# Fitting a nanobody to a Streptomyces plasmid stabilization protein

How can a binder cover a greasy surface while accommodating the charges beside it? That was the problem posed by this site on a plasmid stabilization protein from Streptomyces. Its helices presented leucines and valines alongside acidic and basic side chains, and a neighbouring strand offered a tryptophan and backbone groups available for hydrogen bonding.

The target sequence: MTWQVVWEPAALNAAVGHLKGDPHSVDALLRAADQLAENERPEGSRAWGAEHRRLHHGPWRILYRVDPDTRTVHIEHVGRTGA

The starting nanobody: QVQLVESGGGLVQPGGSLRLSCAASGFISSGWRPVLMGWFRQAPGQGLEAVAAIIVTYGNTYYADSVKGRFTISRDNSKNTLYLQMNSLRAEDTAVYYCAALGRLVLGGDDVKLYWGQGTLVTVSS

This is the structural model for those sequences.
Amino acid sequence: MTWQVVWEPAALNAAVGHLKGDPHSVDALLRAADQLAENERPEGSRAWGAEHRRLHHGPWRILYRVDPDTRTVHIEHVGRTGA
Amino acid sequence: QVQLVESGGGLVQPGGSLRLSCAASGFISSGWRPVLMGWFRQAPGQGLEAVAAIIVTYGNTYYADSVKGRFTISRDNSKNTLYLQMNSLRAEDTAVYYCAALGRLVLGGDDVKLYWGQGTLVTVSS
Repeated sequence: MTWQVVWEPAALNAAVGHLKGDPHSVDALLRAADQLAENERPEGSRAWGAEHRRLHHGPWRILYRVDPDTRTVHIEHVGRTGA
Repeated sequence: QVQLVESGGGLVQPGGSLRLSCAASGFISSGWRPVLMGWFRQAPGQGLEAVAAIIVTYGNTYYADSVKGRFTISRDNSKNTLYLQMNSLRAEDTAVYYCAALGRLVLGGDDVKLYWGQGTLVTVSS
């Protein structure tokens, strides 16, 4: 089953801010988004309130919202957990 | 070998417009595909600033606050060309503009590489 993935501007801004200095970590984040397109509840994720989930993937902590009505995952915030 | 070649820079008056192009070649023949492309700029004596980016897979776009509403990033998938339409140019937009692409190896693990063009100078001056 495939979900549509929508990056919110703040999340994409954070990812692009790391592109020059750490392109491998940015790719890891993009792969996590690909994973969410296939499975909105991947291993490493957990519920965060009614509509949100958190995913830890590589150096990233990802907050996303699941909208079943539109079959869309909204990536709302990303942050680094450290190297 | 992957190459990114920018064009379209030049001298323009404040309020003017320019369209930058970035022709990407060699991705398929080298076994790479672009997953994220963008424009960066560097003014004299300044650090490198991300201007705009597009996620190739999803089409989502990012713009720096300083350029929102004035600049538009777009991509022609059939020609593997990235564009930056720059409208309402200001003196502070003066910089060397670089095209960048994050390539992912199509076959073989988690290999990724960031490719850069040579840069194109944009000067906004009366």

Every structure and binding effect described here was predicted by computation, not measured. Residues are numbered sequentially along each chain, rather than by an antibody scheme.

In the starting model, the nanobody's CDR2 loop met the target's strand around Trp7 and the helix bearing Leu12 and Asn13. CDR1 touched target Leu19 and Leu30, CDR3 lay across helical residues from Leu19 to Asp34, and the framework rested against Leu19 and Lys20. Each variant was built on the running best, initially this starting design.

1. Trp32Arg + Arg33Ile + Asn60Ser changed two CDR1 residues without steady target contacts, and a CDR2 asparagine that lay against target Val6 and Trp7 and hydrogen-bonded to the Trp7 backbone. Relative to the running best, the replacements strengthened the predicted association, and all were carried forward. Ser60 kept the backbone bond and the Trp7 contact, but no longer reached Val6. A smaller polar side chain may have fitted more comfortably beside the strand, although its effect could not be separated from the CDR1 changes.

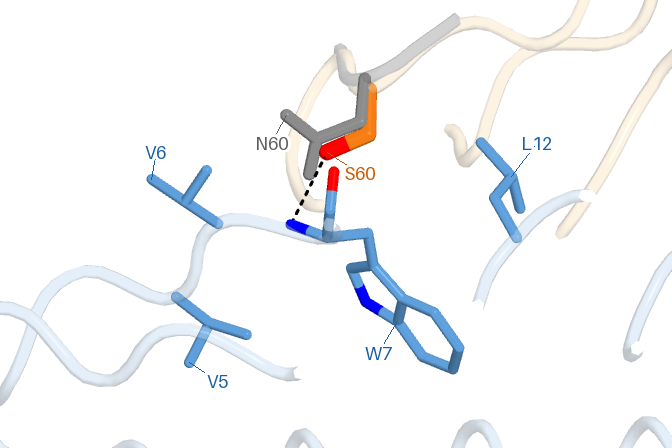
Asn60Ser beside target Val5, Val6, Trp7 and Leu12, with the old side chain gray, the new one orange and target residues blue. In every panel, a dashed line is a polar contact in that particular model; only those that persist from model to model count as bonds in the text.

2. Ser29Phe + Thr57Lys replaced a CDR1 serine with no lasting contact and a CDR2 threonine that grazed target Asp34. The variant's predicted affinity came out ahead, making it the running best. Lys57 formed a salt bridge with Asp34, while Phe29 found no steady partner. Binder Pro34 and Leu36 gained contacts with target Asp34 and Leu19, respectively, as binder Val35 left Leu30 and Tyr58 left Ala33. Charge pairing may have helped, but so may the resettling of CDR1.

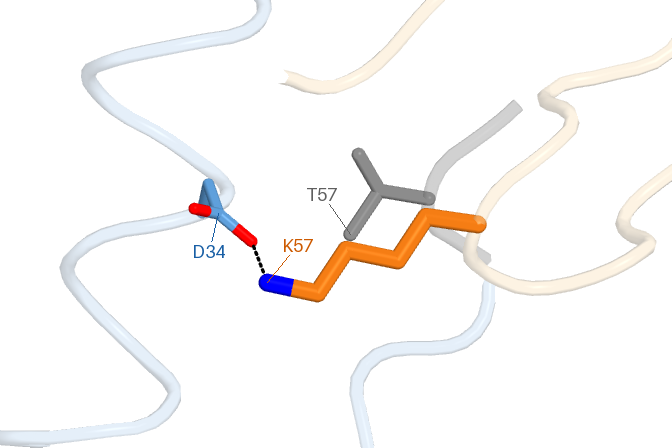
Thr57Lys beside target Asp34.

3. Tyr58Phe + Leu102Phe altered a CDR2 tyrosine that touched target Val5 and hydrogen-bonded to Asp34, and a CDR3 leucine nestled among target Leu19, Pro23, Val26 and Asp27. In modelled binding, the advantage went to the running best by a wide margin. Phe58 touched Val5 and Asp34 without the hydrogen bond, and Phe102 added Leu30 to the leucine's contacts. The ring at 102 may have fitted the helical surface poorly despite touching more of it, though the missing hydroxyl could also have mattered.

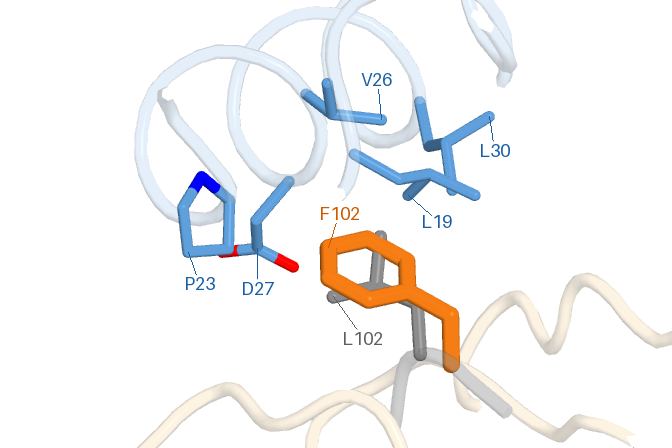
Leu102Phe among target Leu19, Pro23, Val26, Asp27 and Leu30.

4. Val106Leu + Gly109Pro changed two CDR3 residues that had no regular contact with the target. The pair did not appreciably alter the predicted association, and the running best stayed. Neither new residue engaged the target, suggesting that this part of the loop could accept a longer side chain and a stiffer backbone.

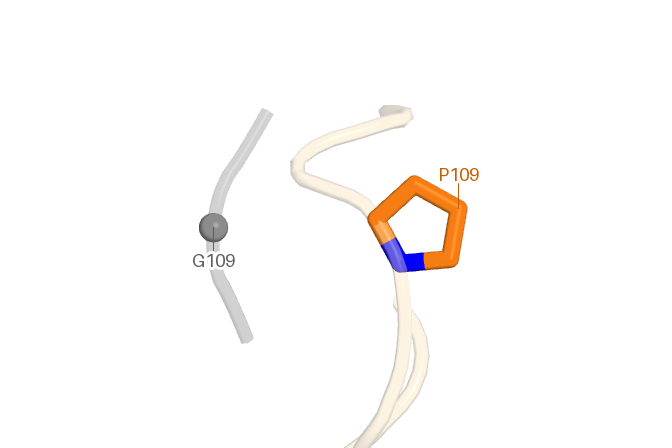
Gly109Pro, with the old binder laid onto the new pose and no target residue close enough to draw.

5. Pro34Val + Tyr58Gly replaced a CDR1 proline resting on target Leu30 and Asp34, and removed the tyrosine side chain that reached Val5 and Asp34. Computed affinity came out about even with the running best, and the variant was not kept. Neither new residue held a steady contact. The binder also lost the Lys57 salt bridge, Leu36's contact with Leu19 and Leu102's with Val26. The contacts did not explain the tie, which suggested that neither the tyrosine nor that salt bridge was indispensable.

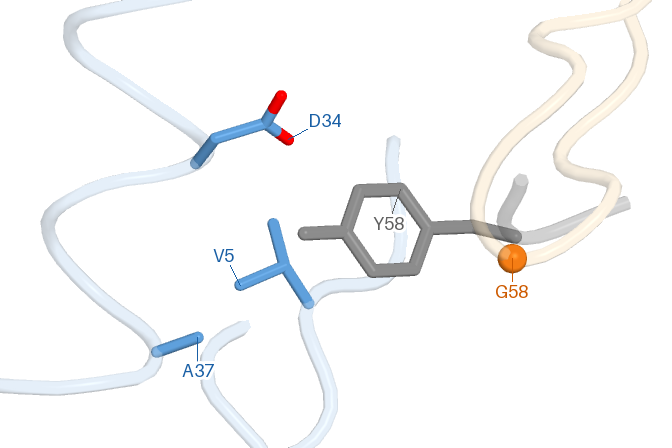
Tyr58Gly near target Val5, Asp34 and Ala37.

6. Gly109Val + Leu114Phe enlarged a CDR3 glycine with no steady partner and a CDR3 leucine lying on target Leu19 and Pro23. Predicted binding favored the running best. Val109 remained unengaged, while Phe114 kept the leucine's contacts and added Lys20. Elsewhere, binder Pro34 and Lys57 lost their interactions with target Asp34, and Leu36 lost Leu19. The ring may have nudged the binder out of position, or the valine may have reshaped the loop.

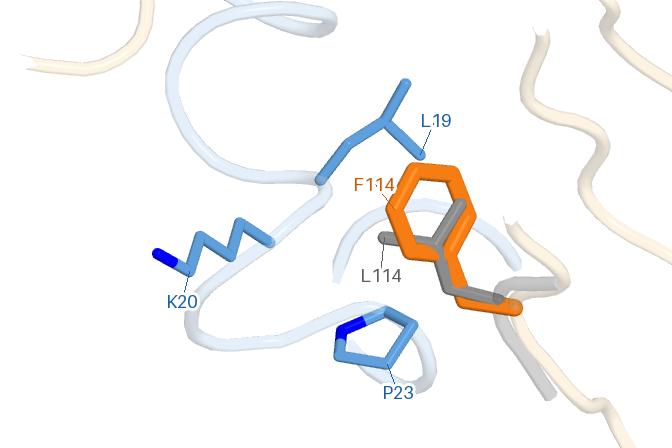
Leu114Phe beside target Leu19, Lys20 and Pro23.

7. Pro34Asn + Leu102His put polar groups in place of the proline on target Leu30 and Asp34 and the leucine on Leu19, Pro23, Val26 and Asp27. Relative to the running best, this greatly weakened the modelled association. Asn34 hydrogen-bonded to Asp34 and the Leu30 backbone, while His102 kept the leucine's neighbours and bonded to the Pro23 backbone. Burying polar groups strips them of water, and the new bonds probably did not repay that cost.

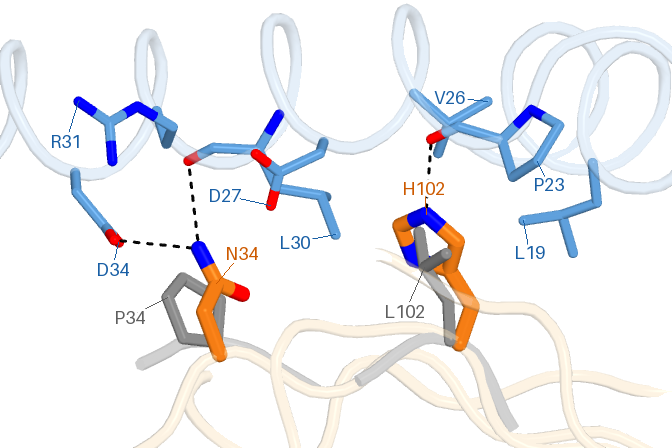
Leu102His and Pro34Asn with target Leu19, Pro23, Val26, Asp27, Leu30 and Asp34.

8. Ser60Gly + Tyr62Arg changed the serine bonded to the target's Trp7 backbone, and a CDR2 tyrosine that covered Leu12 and Asn13 and hydrogen-bonded to the latter. The variant's expected affinity came out behind the running best. Gly60 only brushed Leu12, whereas Arg62 preserved the tyrosine's contacts and added Val16. Binder Val35 regained Leu30 and Arg104 paired with target Asp34, which binder Pro34 no longer touched. Losing the bond to the strand was a plausible cause, though arginine may also have been a poor substitute for the ring.

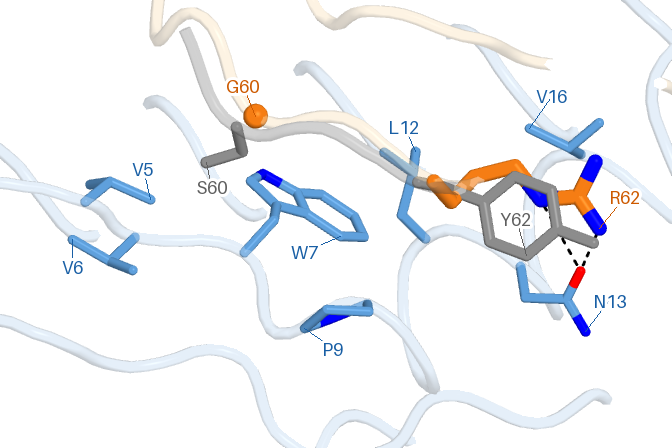
Tyr62Arg and Ser60Gly with target Val6, Trp7, Leu12, Asn13 and Val16.

9. Leu36Trp + Ile55Val + Asp110Tyr involved all three loops: Leu36 had touched target Leu19 and Leu30, Ile55 had touched Trp7 and Leu12, and Asp110 had skimmed His24. The advantage in computed binding lay with the running best. Trp36 met Val16 and Leu19, Val55 added Leu30, and Tyr110 only grazed His24 and Arg31. Among other shifts, binder Leu102 lost Pro23 and Val26, so the bulky tryptophan may have lifted CDR3 from its seat.

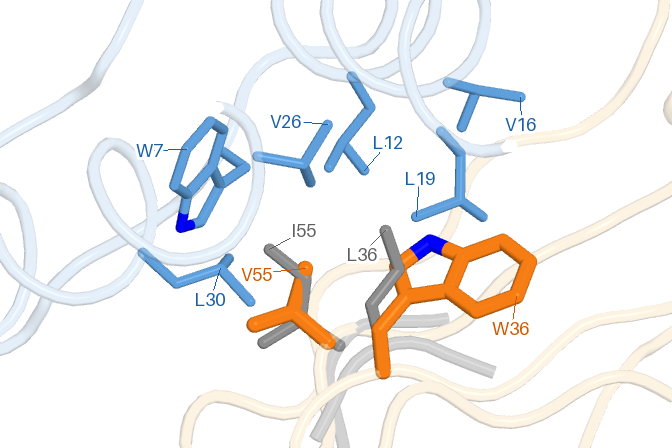
Leu36Trp and Ile55Val among target Trp7, Leu12, Val16, Leu19, Val26 and Leu30.

10. Leu36Val + Tyr58Lys shortened the leucine spanning target Leu19 and Leu30 and put a charge where tyrosine had met Val5 and Asp34. These replacements sharply weakened the predicted association relative to the running best. No reliable bound arrangement emerged, so new contacts could not be read. Valine may have been too short to span the target leucines, or lysine may have been unwelcome beside Val5.

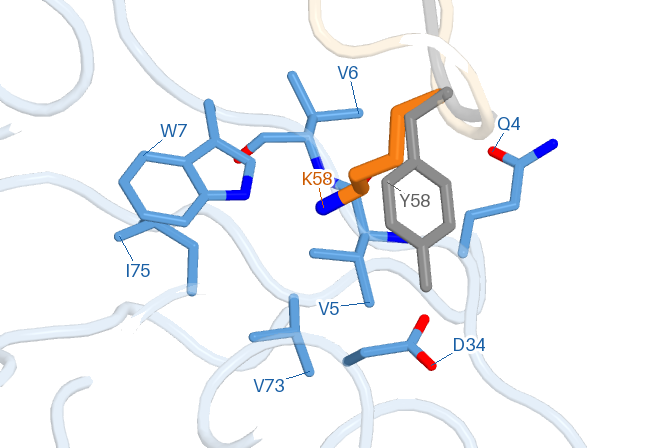
Tyr58Lys, with the variant laid onto the earlier design's pose, near target Val5, Trp7, Asp34, Val73 and Ile75.

11. Tyr58Lys + Tyr62Ser + Leu102Tyr replaced the tyrosine at target Val5 and Asp34, the tyrosine at Leu12 and Asn13, and the leucine at Leu19, Pro23, Val26 and Asp27. Predicted affinity came out far behind the running best. The binder could not be placed with confidence. Another ring at 102 was a reasonable suspect, but three parts of the interface had been disturbed together.

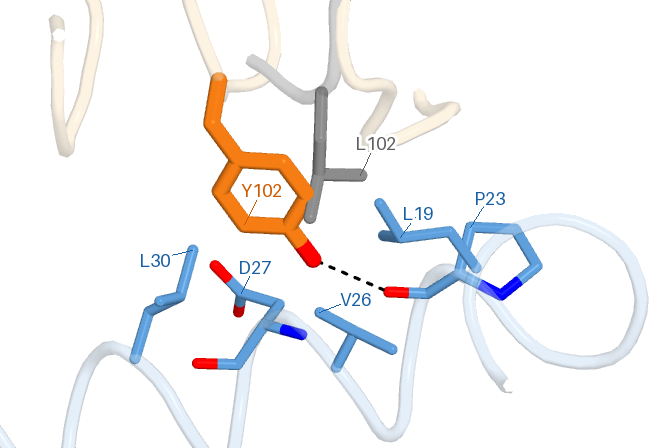
Leu102Tyr with target Leu19, Pro23, Val26, Asp27 and Leu30.

12. Leu36Asp + Asp110Gly exchanged the leucine on target Leu19 and Leu30 for an acid, and removed the aspartate that brushed His24. In predicted binding, the running best held a large advantage. The variant's position on the target was uncertain. The likeliest explanation was the cost of bringing a carboxylate against two hydrophobic side chains.

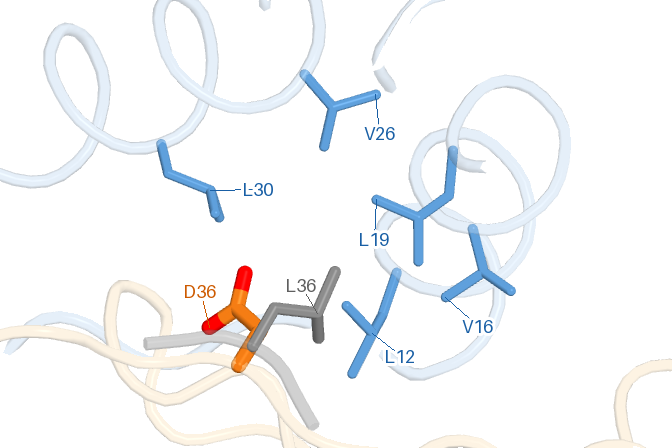
Leu36Asp, with the variant laid onto the earlier design's pose, among target Leu12, Val16, Leu19, Val26 and Leu30.

13. Asp110Gly + Leu114Ala trimmed the aspartate near target His24 and the leucine on Leu19 and Pro23. The modelled association was essentially unaltered, and the running best was retained. Gly110 had no steady contact, while Ala114 still reached both of the leucine's partners. Neither position seemed to need its full side chain, which also pointed to Leu36Asp as the trouble in the previous variant.

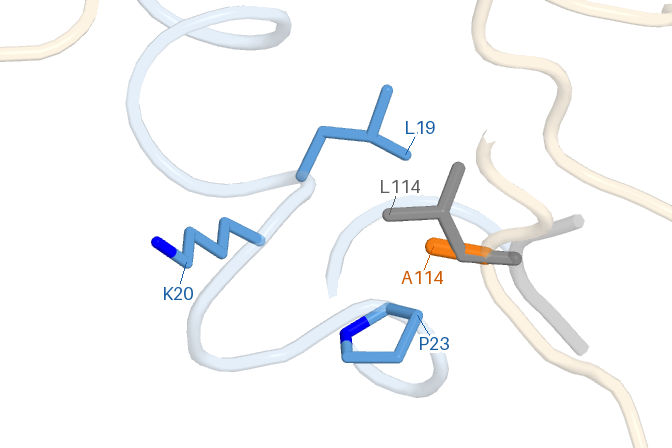
Leu114Ala beside target Leu19, Lys20 and Pro23.

14. Ser60Val + Leu102Tyr + Arg104Phe changed the serine at target Trp7, the leucine in the patch around Pro23 and Val26, and a CDR3 arginine that formed a salt bridge with Asp27 while lying near the like-charged Arg31. Set against the running best, computed affinity fell far behind. No trustworthy complex was obtained. Valine and phenylalanine side chains could not supply the former polar bonds, and tyrosine may have crowded the helices, so any of the three could have contributed.

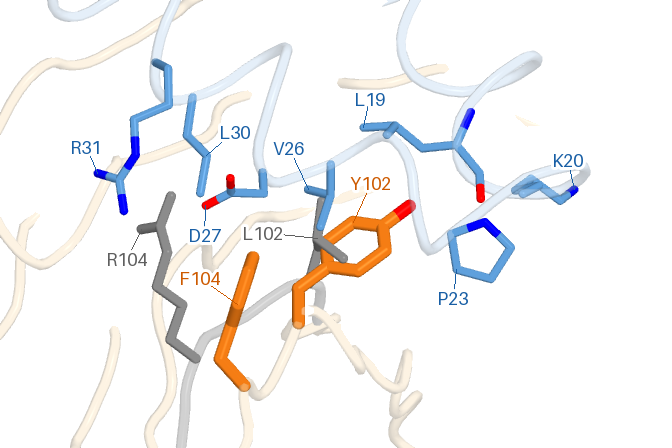
Leu102Tyr and Arg104Phe with target Leu19, Pro23, Val26, Asp27, Leu30 and Arg31.

15. Leu36Arg + Leu102His replaced two leucines that shared target Leu19, the first also touching Leu30 and the second Pro23, Val26 and Asp27. The binding prediction heavily favored the running best. The model gave no dependable placement, probably because charged or polar groups were poor partners for this hydrophobic patch.

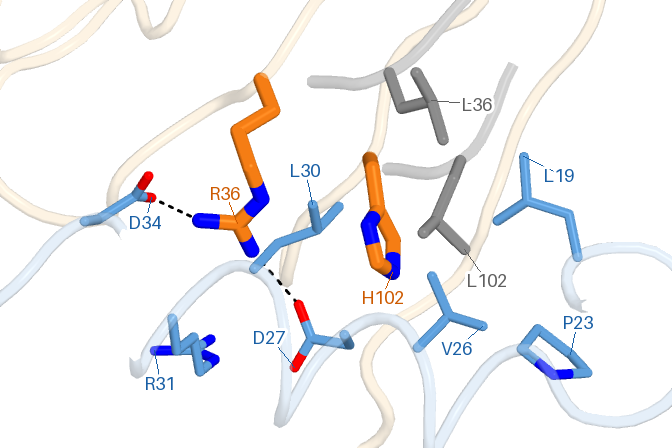
Leu102His and Leu36Arg with target Leu19, Pro23, Val26, Asp27, Leu30 and Asp34.

16. Gly103Ala + Leu105Arg altered two CDR3 residues without steady target contacts, on either side of binder Arg104. Relative to the running best, they strengthened the predicted association, and both were carried forward. Neither new residue made a lasting contact, so the interface offered no direct explanation. Alanine may have restrained the loop, or arginine may have suited an exposed position better than leucine.

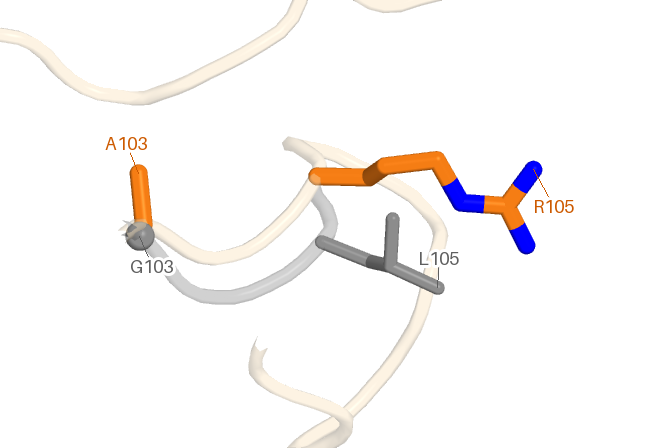
Gly103Ala and Leu105Arg, with no target residue close enough to draw.

17. Ser60Phe + Arg104Asn replaced the serine bonded to the target's Trp7 backbone and the arginine paired with Asp27. Modelled affinity came out far behind the new running best. Phe60 spread over Val5, Val6 and Trp7 without the backbone bond, and Asn104 hydrogen-bonded to Asp27 and Arg31. Binder Tyr62 gained target Val16, but binder Pro34, Leu36 and Phe40 lost Asp34, Leu19 and Val16, respectively. The new contacts apparently could not make up for the backbone bond, salt bridge and packing given up.

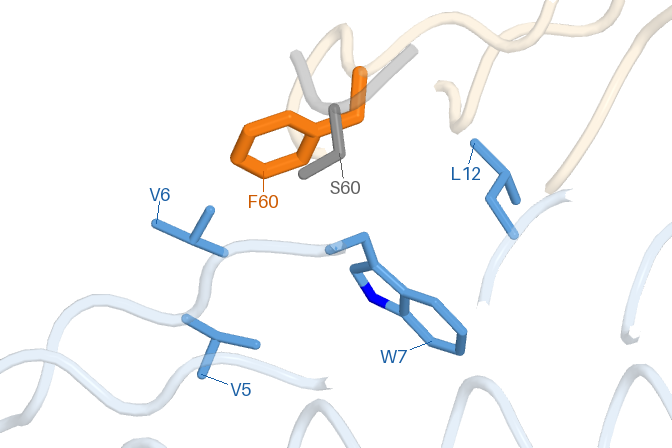
Ser60Phe beside target Val5, Val6, Trp7 and Leu12.

18. Ser60Phe + Leu102Val again enlarged the serine at target Trp7, this time while shortening the leucine on Leu19, Pro23, Val26 and Asp27. The running best had much the stronger predicted binding. Phe60 again covered the strand without a hydrogen bond, and Val102 fell short of Val26. Binder Tyr58 lost Val5, while Leu114 gained Lys20. Too much bulk at the strand and too little reach at the helices may both have contributed.

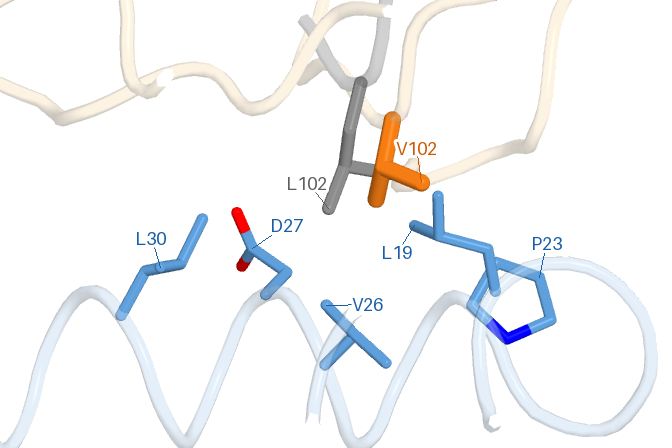
Leu102Val among target Leu19, Pro23, Val26, Asp27 and Leu30.

The overall best was variant 16, which carried Ser29Phe + Trp32Arg + Arg33Ile + Thr57Lys + Asn60Ser + Gly103Ala + Leu105Arg. It was predicted to bind far better than the starting design, with a confidently modelled interface.

Its sequence: QVQLVESGGGLVQPGGSLRLSCAASGFIFSGRIPVLMGWFRQAPGQGLEAVAAIIVKYGSTYYADSVKGRFTISRDNSKNTLYLQMNSLRAEDTAVYYCAALARRVLGGDDVKLYWGQGTLVTVSS

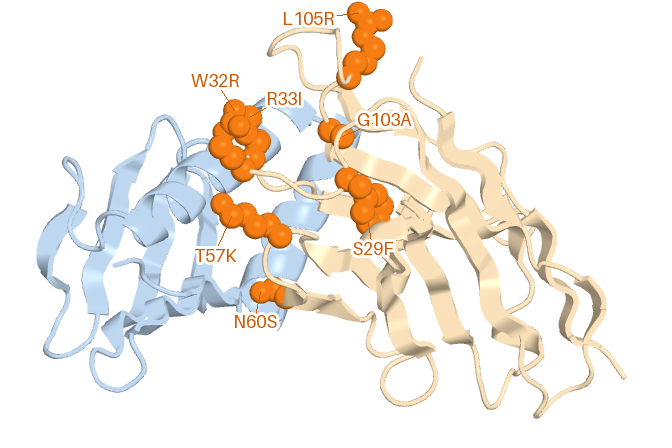
The whole final complex, with the target pale blue, the binder pale orange and side chains that differ from the start shown as orange spheres.

What, then, did this target want? The predictions favored leucines at binder positions 36 and 102, over the patch formed by target Leu19, Pro23, Val26 and Leu30. At the strand they favored a small polar residue, Ser60, bonded to the Trp7 backbone, with binder Ile55 and Tyr62 covering nearby Leu12. Basic side chains met the target's acids, Arg104 at Asp27 and Lys57 at Asp34, though the latter pairing seemed dispensable. Binder positions 58, 110 and 114 tolerated small residues, and every improvement included loop replacements with no steady target contact.

Because replacements always came in groups, these preferences remained inferences. Within that limit, the predictions argued against aromatic, polar or shorter side chains at 36 and 102, against giving up the hydrogen bond at 60 or the charge at 104, and against adding bulk merely to touch more of the target.